Designing a minibinder against SecB

A phenylalanine, flanked by an asparagine and an aspartate, sits on one strand of the preprotein translocase subunit SecB from Bacteroidota. That strand and its neighboring loops form the site for an 83-residue minibinder. All structures and binding effects here are model predictions, not experimental findings.

The target: MIPYRISLIETKQFAIFPDKFINGENVNIDTNYNFDLKSDFSQIRCTSNIKFTQQENLILILEVACHFDIAEDGIDYIKNQNKVPVDFLRYMATIVVGTARGIIHAKTDTTVLNTIVLPPINLVDAIGEDLIFEGLSVKK

The starting binder: NPPSPEEDALFEALKENNARRKQLSKEMAEARKRGDKAEYERARAEYRALQKEMFAILDASPELKKRSDEEWIILFVYQGGAQ

The binder lays its own strand along the target's, while its helices reach the loops around target S39 and E134. Each variant is compared with the working design, the best one so far.

Do F76V and G80F compromise binding? On the binder's strand, F76 rests against target L37, F41, L131 and F133, and in the following loop G80 makes a backbone hydrogen bond with target Y33. Yes, predicted binding weakens. No reliable pose emerges. Valine may underfill the greasy patch, or phenylalanine may crowd the backbone pairing.

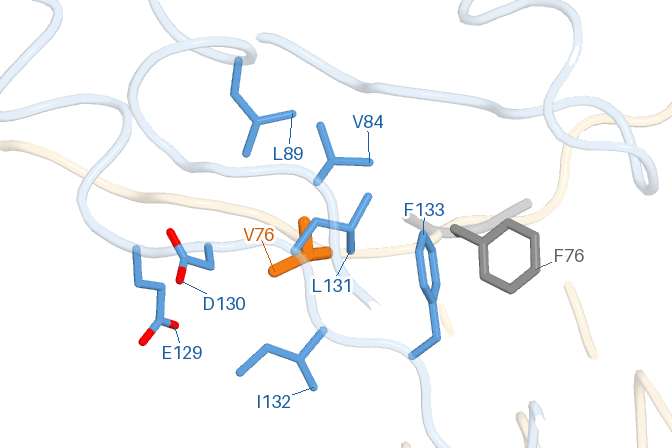
F76V overlaid on the earlier pose near target L131 and F133, with the old side chain gray, the new one orange and target residues blue. These views use one predicted model apiece and draw its polar contacts as dashes; some don't hold up in repeat predictions, and the text doesn't count them.

What do R32V and F76S do to affinity? R32, in the binder's first helix, grazes target D125, A126 and G128, while F76 covers that hydrophobic patch. They lower predicted affinity. The binder's placement is uncertain, but a small polar serine seems a poor substitute for a ring among oily side chains.

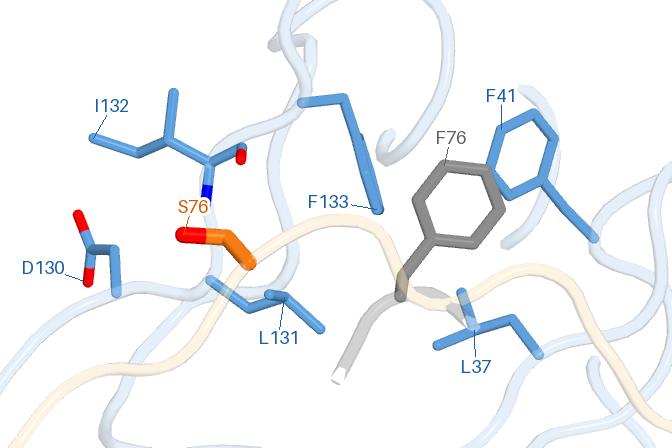
F76S overlaid on the earlier pose near target L37, F41, L131 and F133.

Is the variant with K65T and F76R predicted to bind more strongly? K65, in the binder's third helix, brushes target S39, and F76 has the same hydrophobic partners. No, it appears to bind more weakly. There is no trustworthy pose to inspect, though arginine would bring a charge into nonpolar surroundings, which is usually costly.

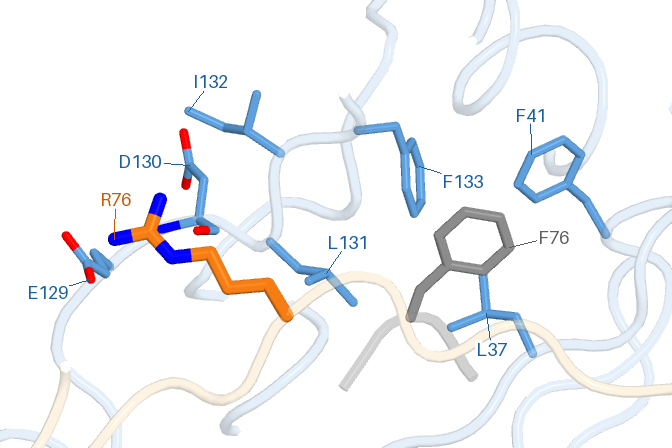
F76R overlaid on the earlier pose near target L37, F41, L131 and F133.

How should we evaluate R44D with F76H? R44, in the binder's second helix, has no lasting target contact, and histidine offers a more polar ring in place of F76. Predicted affinity decreases, again without a settled pose. Every F76 replacement has come with a second mutation, but together they suggest a need for hydrophobic bulk.

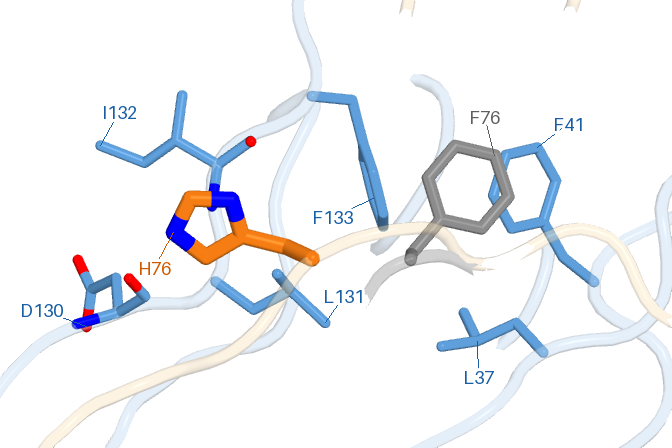
F76H overlaid on the earlier pose near target L37, F41, L131 and F133.

If F55Y and W72Q were the only differences, would binding stay the same? The binder's F55, in its second helix, lies against target E134, G135 and L136. Its loop residue W72 spreads across target D36, L37, K38, R45 and H67. No, predicted binding would fall sharply. The model cannot place this variant with confidence. Glutamine lacks tryptophan's broad face, a likely cause, although the new hydroxyl at 55 could also hurt.

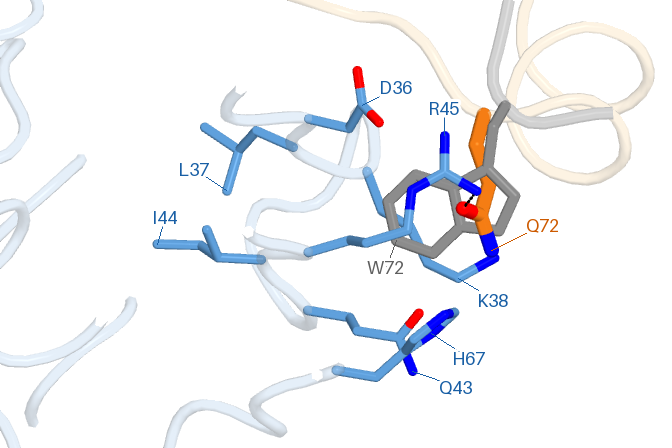
W72Q with target D36, L37, K38, R45 and H67.

Do K65A and Q79K compromise binding? Binder K65 only skims target S39, and Q79, on the binder's strand, skims target N32, Y33 and N34. Yes, the prediction is weaker binding. No dependable pose results, and such light original contacts do not explain the loss.

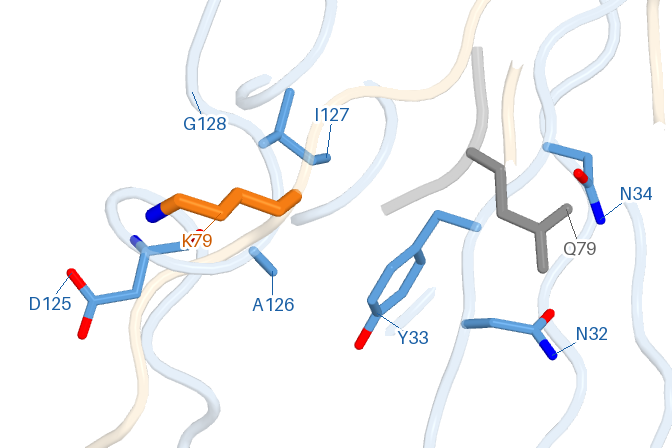
Q79K overlaid on the earlier pose near target N32, Y33 and N34.

What do E70N and Q79R do to affinity? E70, in the binder's third helix, just reaches target K38, while Q79 lies lightly along the target strand. They lower predicted affinity and leave the pose unresolved. A positive charge at 79 may be unwelcome, though neither lysine nor arginine is tested alone.

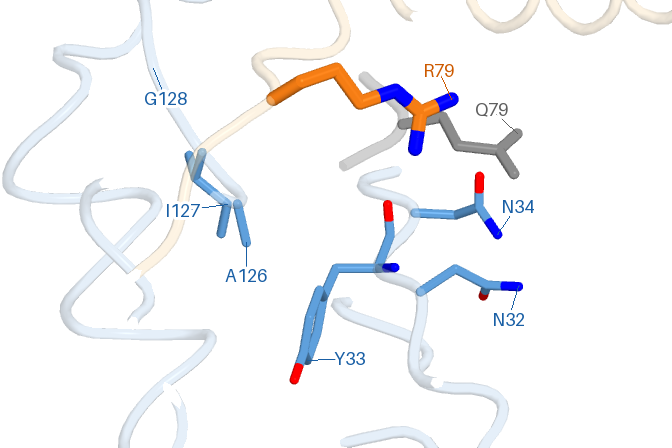
Q79R overlaid on the earlier pose near target N32, Y33 and N34.

Is the variant with R48L and I74F predicted to bind more strongly? R48, in the binder's second helix, forms a salt bridge with target E134, and strand residue I74 leans on target S39. Yes, it appears to bind more strongly, and it becomes the working design. L48 still lies against target E134 without the salt bridge, F74 meets target L37 and K38, and binder F76 leaves target F133. Added hydrophobic contact may outweigh an exposed charge pair.

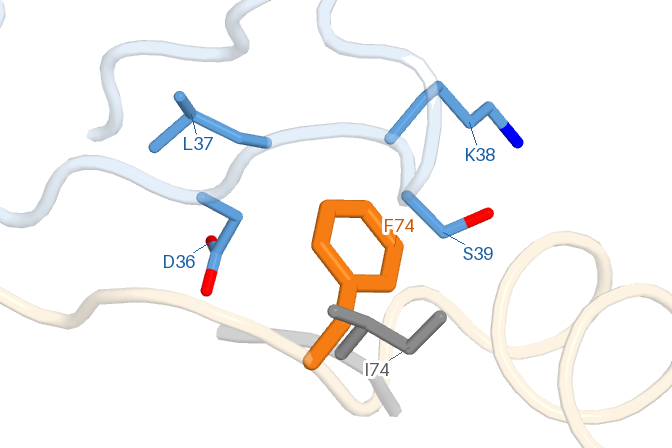
I74F with target D36, L37, K38 and S39.

How should we evaluate K65H with F76H? Binder K65 remains at the fringe of target S39, and F76 now sits against target F35 and L131. Predicted affinity decreases. H65 touches target S39 and D40 and hydrogen-bonds to S39 through its backbone. H76 pairs its backbone with target F35 and keeps L131, but loses the packing against F35. Binder D69 also lets go of target K38. A polar ring at 76 again seems the likelier liability.

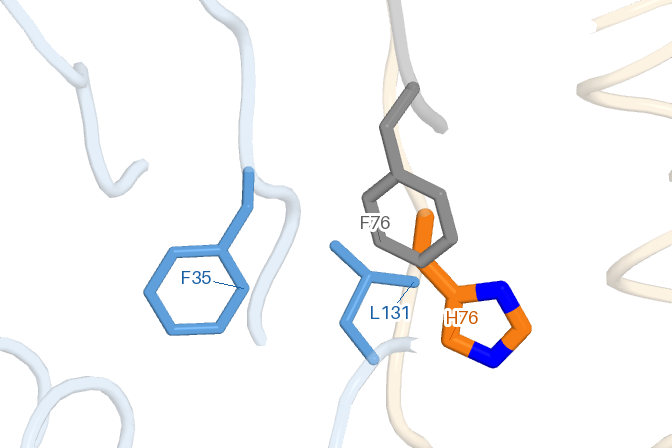
F76H with target F35 and L131, the old binder overlaid on the new pose.

If R32L and V77A were the only differences, would binding stay the same? Binder R32 now hydrogen-bonds to the backbone of target A126, and strand residue V77 rests on target N34. No, predicted binding would decrease. L32 finds no stable partner, A77 still touches target N34, and the binder shifts. Leucine cannot replace arginine's hydrogen bond, and alanine favors strands less than valine does, so either could contribute.

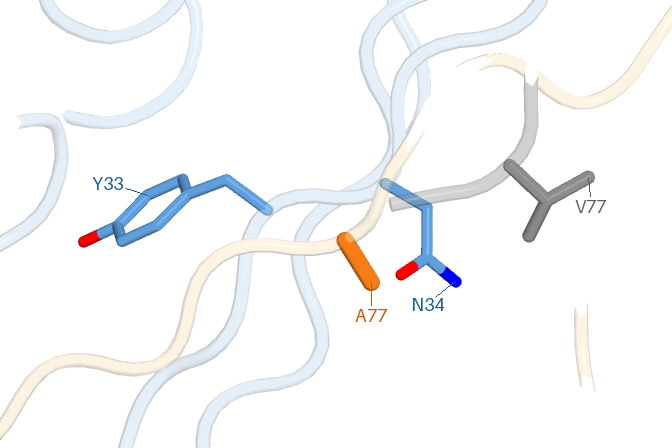
V77A with target Y33 and N34, the old binder overlaid on the new pose.

Do W72P and G80A compromise binding? Binder W72 covers its broad patch, now including target Q43, and G80 pairs with the backbone of target Y33. Yes, predicted binding suffers. P72 only grazes target R45, and A80 loses the backbone bond. Binder D69 also loosens from target S39. Uncovering so much surface is a plausible cause.

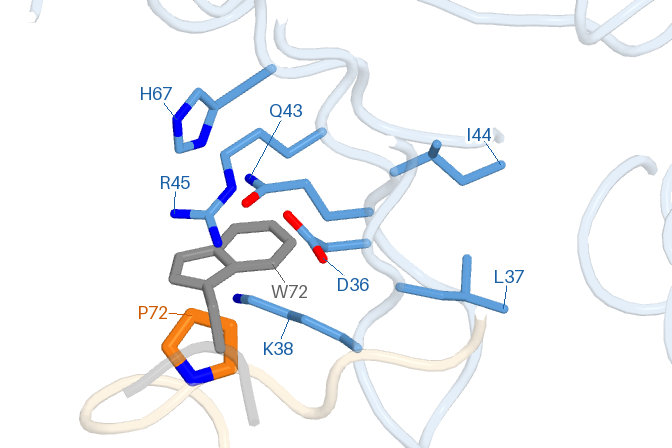
W72P with target D36, L37, K38, Q43 and R45.

What do K26Q and Y40H do to affinity? K26, in the binder's first helix, has no regular target partner, while Y40, in the second, touches and hydrogen-bonds to target E129. They raise predicted affinity, and both are carried forward. Q26 stays clear of the target, H40 keeps the hydrogen bond, and binder R32 settles against target G128. Histidine can suit an acidic neighbor, but with other packing lost, the contacts do not clearly explain the gain.

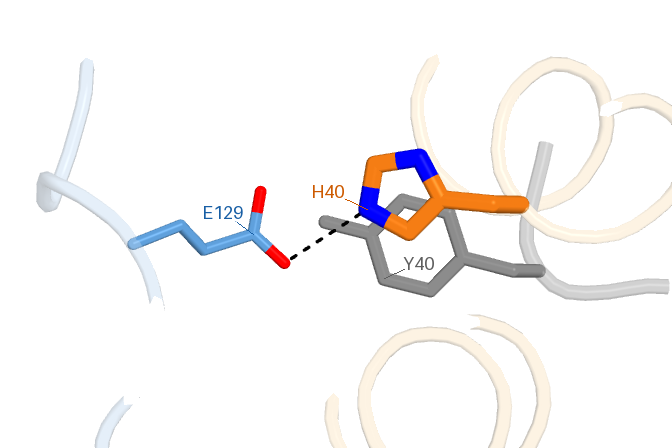
Y40H with target E129.

Is the variant with D69E and Y78T predicted to bind more strongly? D69, in the binder's third helix, packs and hydrogen-bonds with target K38 and S39, and strand residue Y78 currently lies on target N32. No, it appears weaker. E69 keeps its backbone bond to target K38 but loses S39 and sits near the like-charged target D40. T78 touches and hydrogen-bonds to target N34. Glutamate may be too long for this loop, and losing the tyrosine ring may add to the cost.

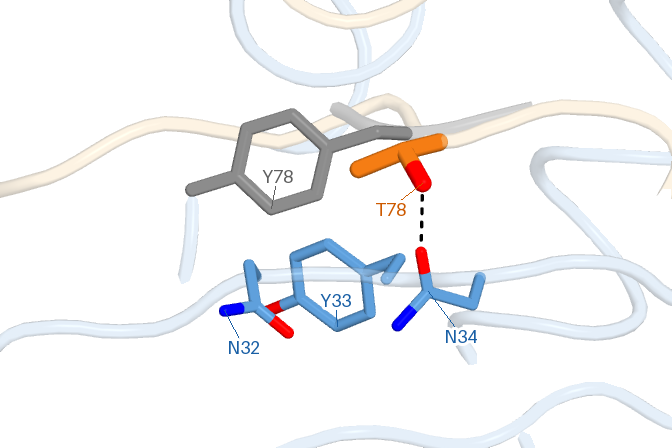
Y78T with target N32, Y33 and N34.

How should we evaluate D59P with G81Q? D59, in the binder's second helix, makes no persistent target contact, and loop residue G81 pairs with the backbone of target T31. There is no discernible effect on predicted affinity, so the working design stays. P59 remains out of contact and Q81 only brushes target D30 and T31. Binder F74 gains a backbone bond with target L37 and reaches F41 and F133, perhaps offsetting the lost pairing.

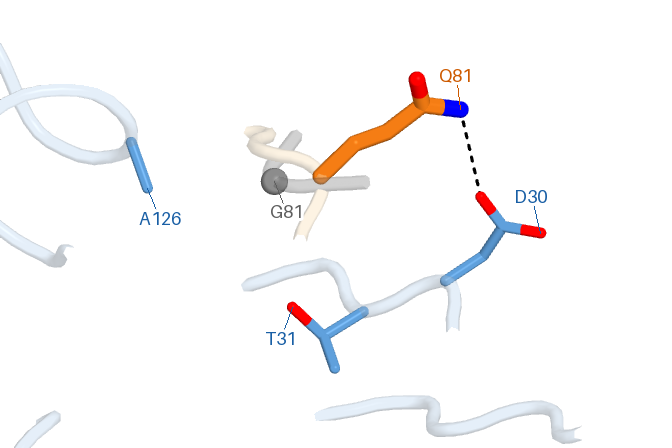
G81Q with target D30, T31 and A126.

If D59N and S68M were the only differences, would binding stay the same? Neither binder D59 nor S68, in the third helix, holds a steady target contact. No, predicted binding would increase, and both join the working design. N59 just reaches target S137, and M68 gains no partner. Elsewhere, binder F55 meets target F41, and the backbones of binder K65 and I73 bond to target S39 and L37, while binder H40 loses its bond to target E129. The benefit looks indirect, perhaps from a steadier helix or less negative charge near an acidic surface.

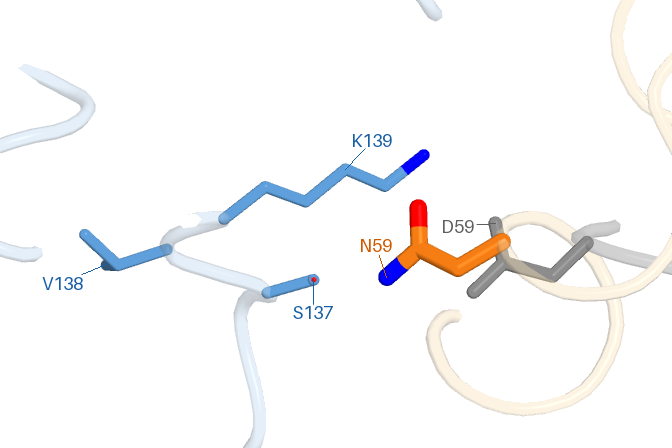
D59N with target S137, V138 and K139.

Do I73L and G80H compromise binding? I73, on the binder's strand, pairs with the backbone of target L37 and lies against L37 and S39. Binder G80 now pairs with target T31. No, predicted binding is about the same, and neither is kept. Both backbone pairings survive. H80 adds packing on target I121 and A126, while L73 gives up packing on target L37 and binder K65 leaves target S39. Gains and losses may cancel, and glycine does not seem essential at 80.

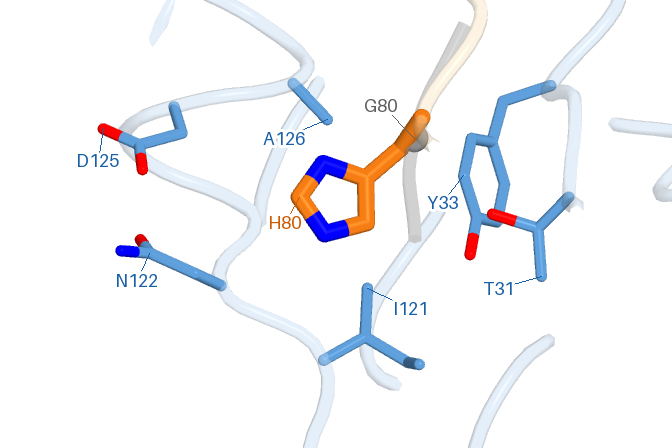
G80H with target T31, Y33, I121 and A126.

What do K52P and W72Y do to affinity? K52, in the binder's second helix, lies against target E134 and G135, and W72 still spans the patch from target D36 to H67. They lower predicted affinity greatly. The binder shifts, P52 keeps those neighbors, and Y72 leaves the patch, merely grazing target L8. Binder I73 loses its pairing with target L37. Tyrosine may be too small, but a proline within a helix could be disruptive too.

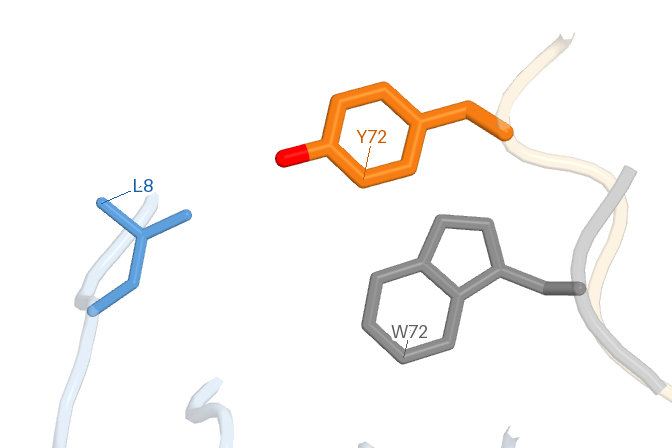
W72Y with target L8, the old binder overlaid on the new pose.

Is the variant with R44M and K65H predicted to bind more strongly? Binder R44 has no consistent target partner, while K65 touches target S39 and bonds to it through its backbone. Yes, it appears stronger, and both are kept. M44 stays out of contact, H65 retains only the packing, and binder Q51 regains a hydrogen bond to the backbone of target I132. These small changes offer little explanation. K65H also appeared in the weaker variant with F76H, which strengthens the suspicion against histidine at 76.

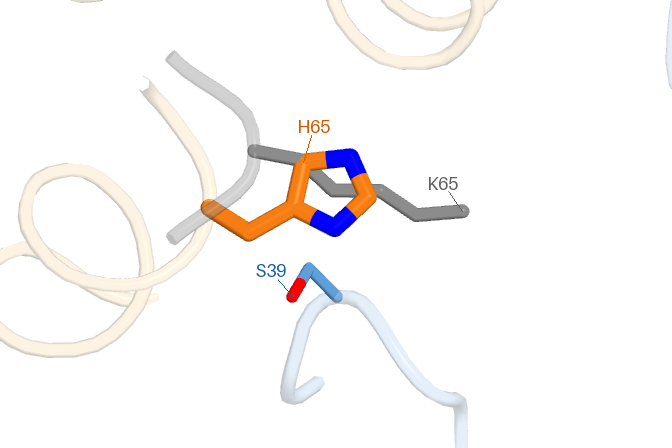
K65H with target S39.

That variant is the best overall, carrying K26Q, Y40H, R44M, R48L, D59N, K65H, S68M and I74F. It is predicted to bind far better than the start, with a confidently modelled interface.

The final binder: NPPSPEEDALFEALKENNARRKQLSQEMAEARKRGDKAEHERAMAEYLALQKEMFAILNASPELHKRMDEEWIFLFVYQGGAQ

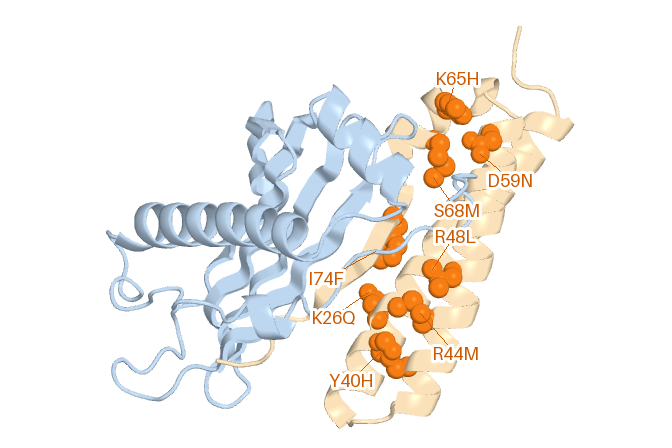
The final complex, with the target pale blue, the binder pale orange and side chains that differ from the start as orange spheres.

The predictions favor a binder that extends the target's sheet, with backbone bonds from binder positions 73 to 83 running along target L37, F35, Y33, T31 and I29. That strand should offer hydrophobic side chains: L75 against target F35, L37, L131 and F133, F76 against target L131, and Y78 against target F35, L89 and I127. Just before it, the broad ring of binder W72 covers target D36 through K38, Q43, R45 and H67, and the short side chain of binder D69 suits the loop at target S39.

On the helices, the predictions favor an aromatic F55 against target F41, F133 and L136, a hydrogen-bonding Q51 for the backbone of target I132 and E134, and a positive R32 opposite target E129. Leucine serves at binder position 48, so the salt bridge there appears dispensable. They argue against small or polar residues at binder position 76, replacing W72 or R32, lengthening D69, a positive charge at 79 and proline at 52. Because the mutations come in pairs, these are trends, with the most consistent evidence behind keeping W72 and F76.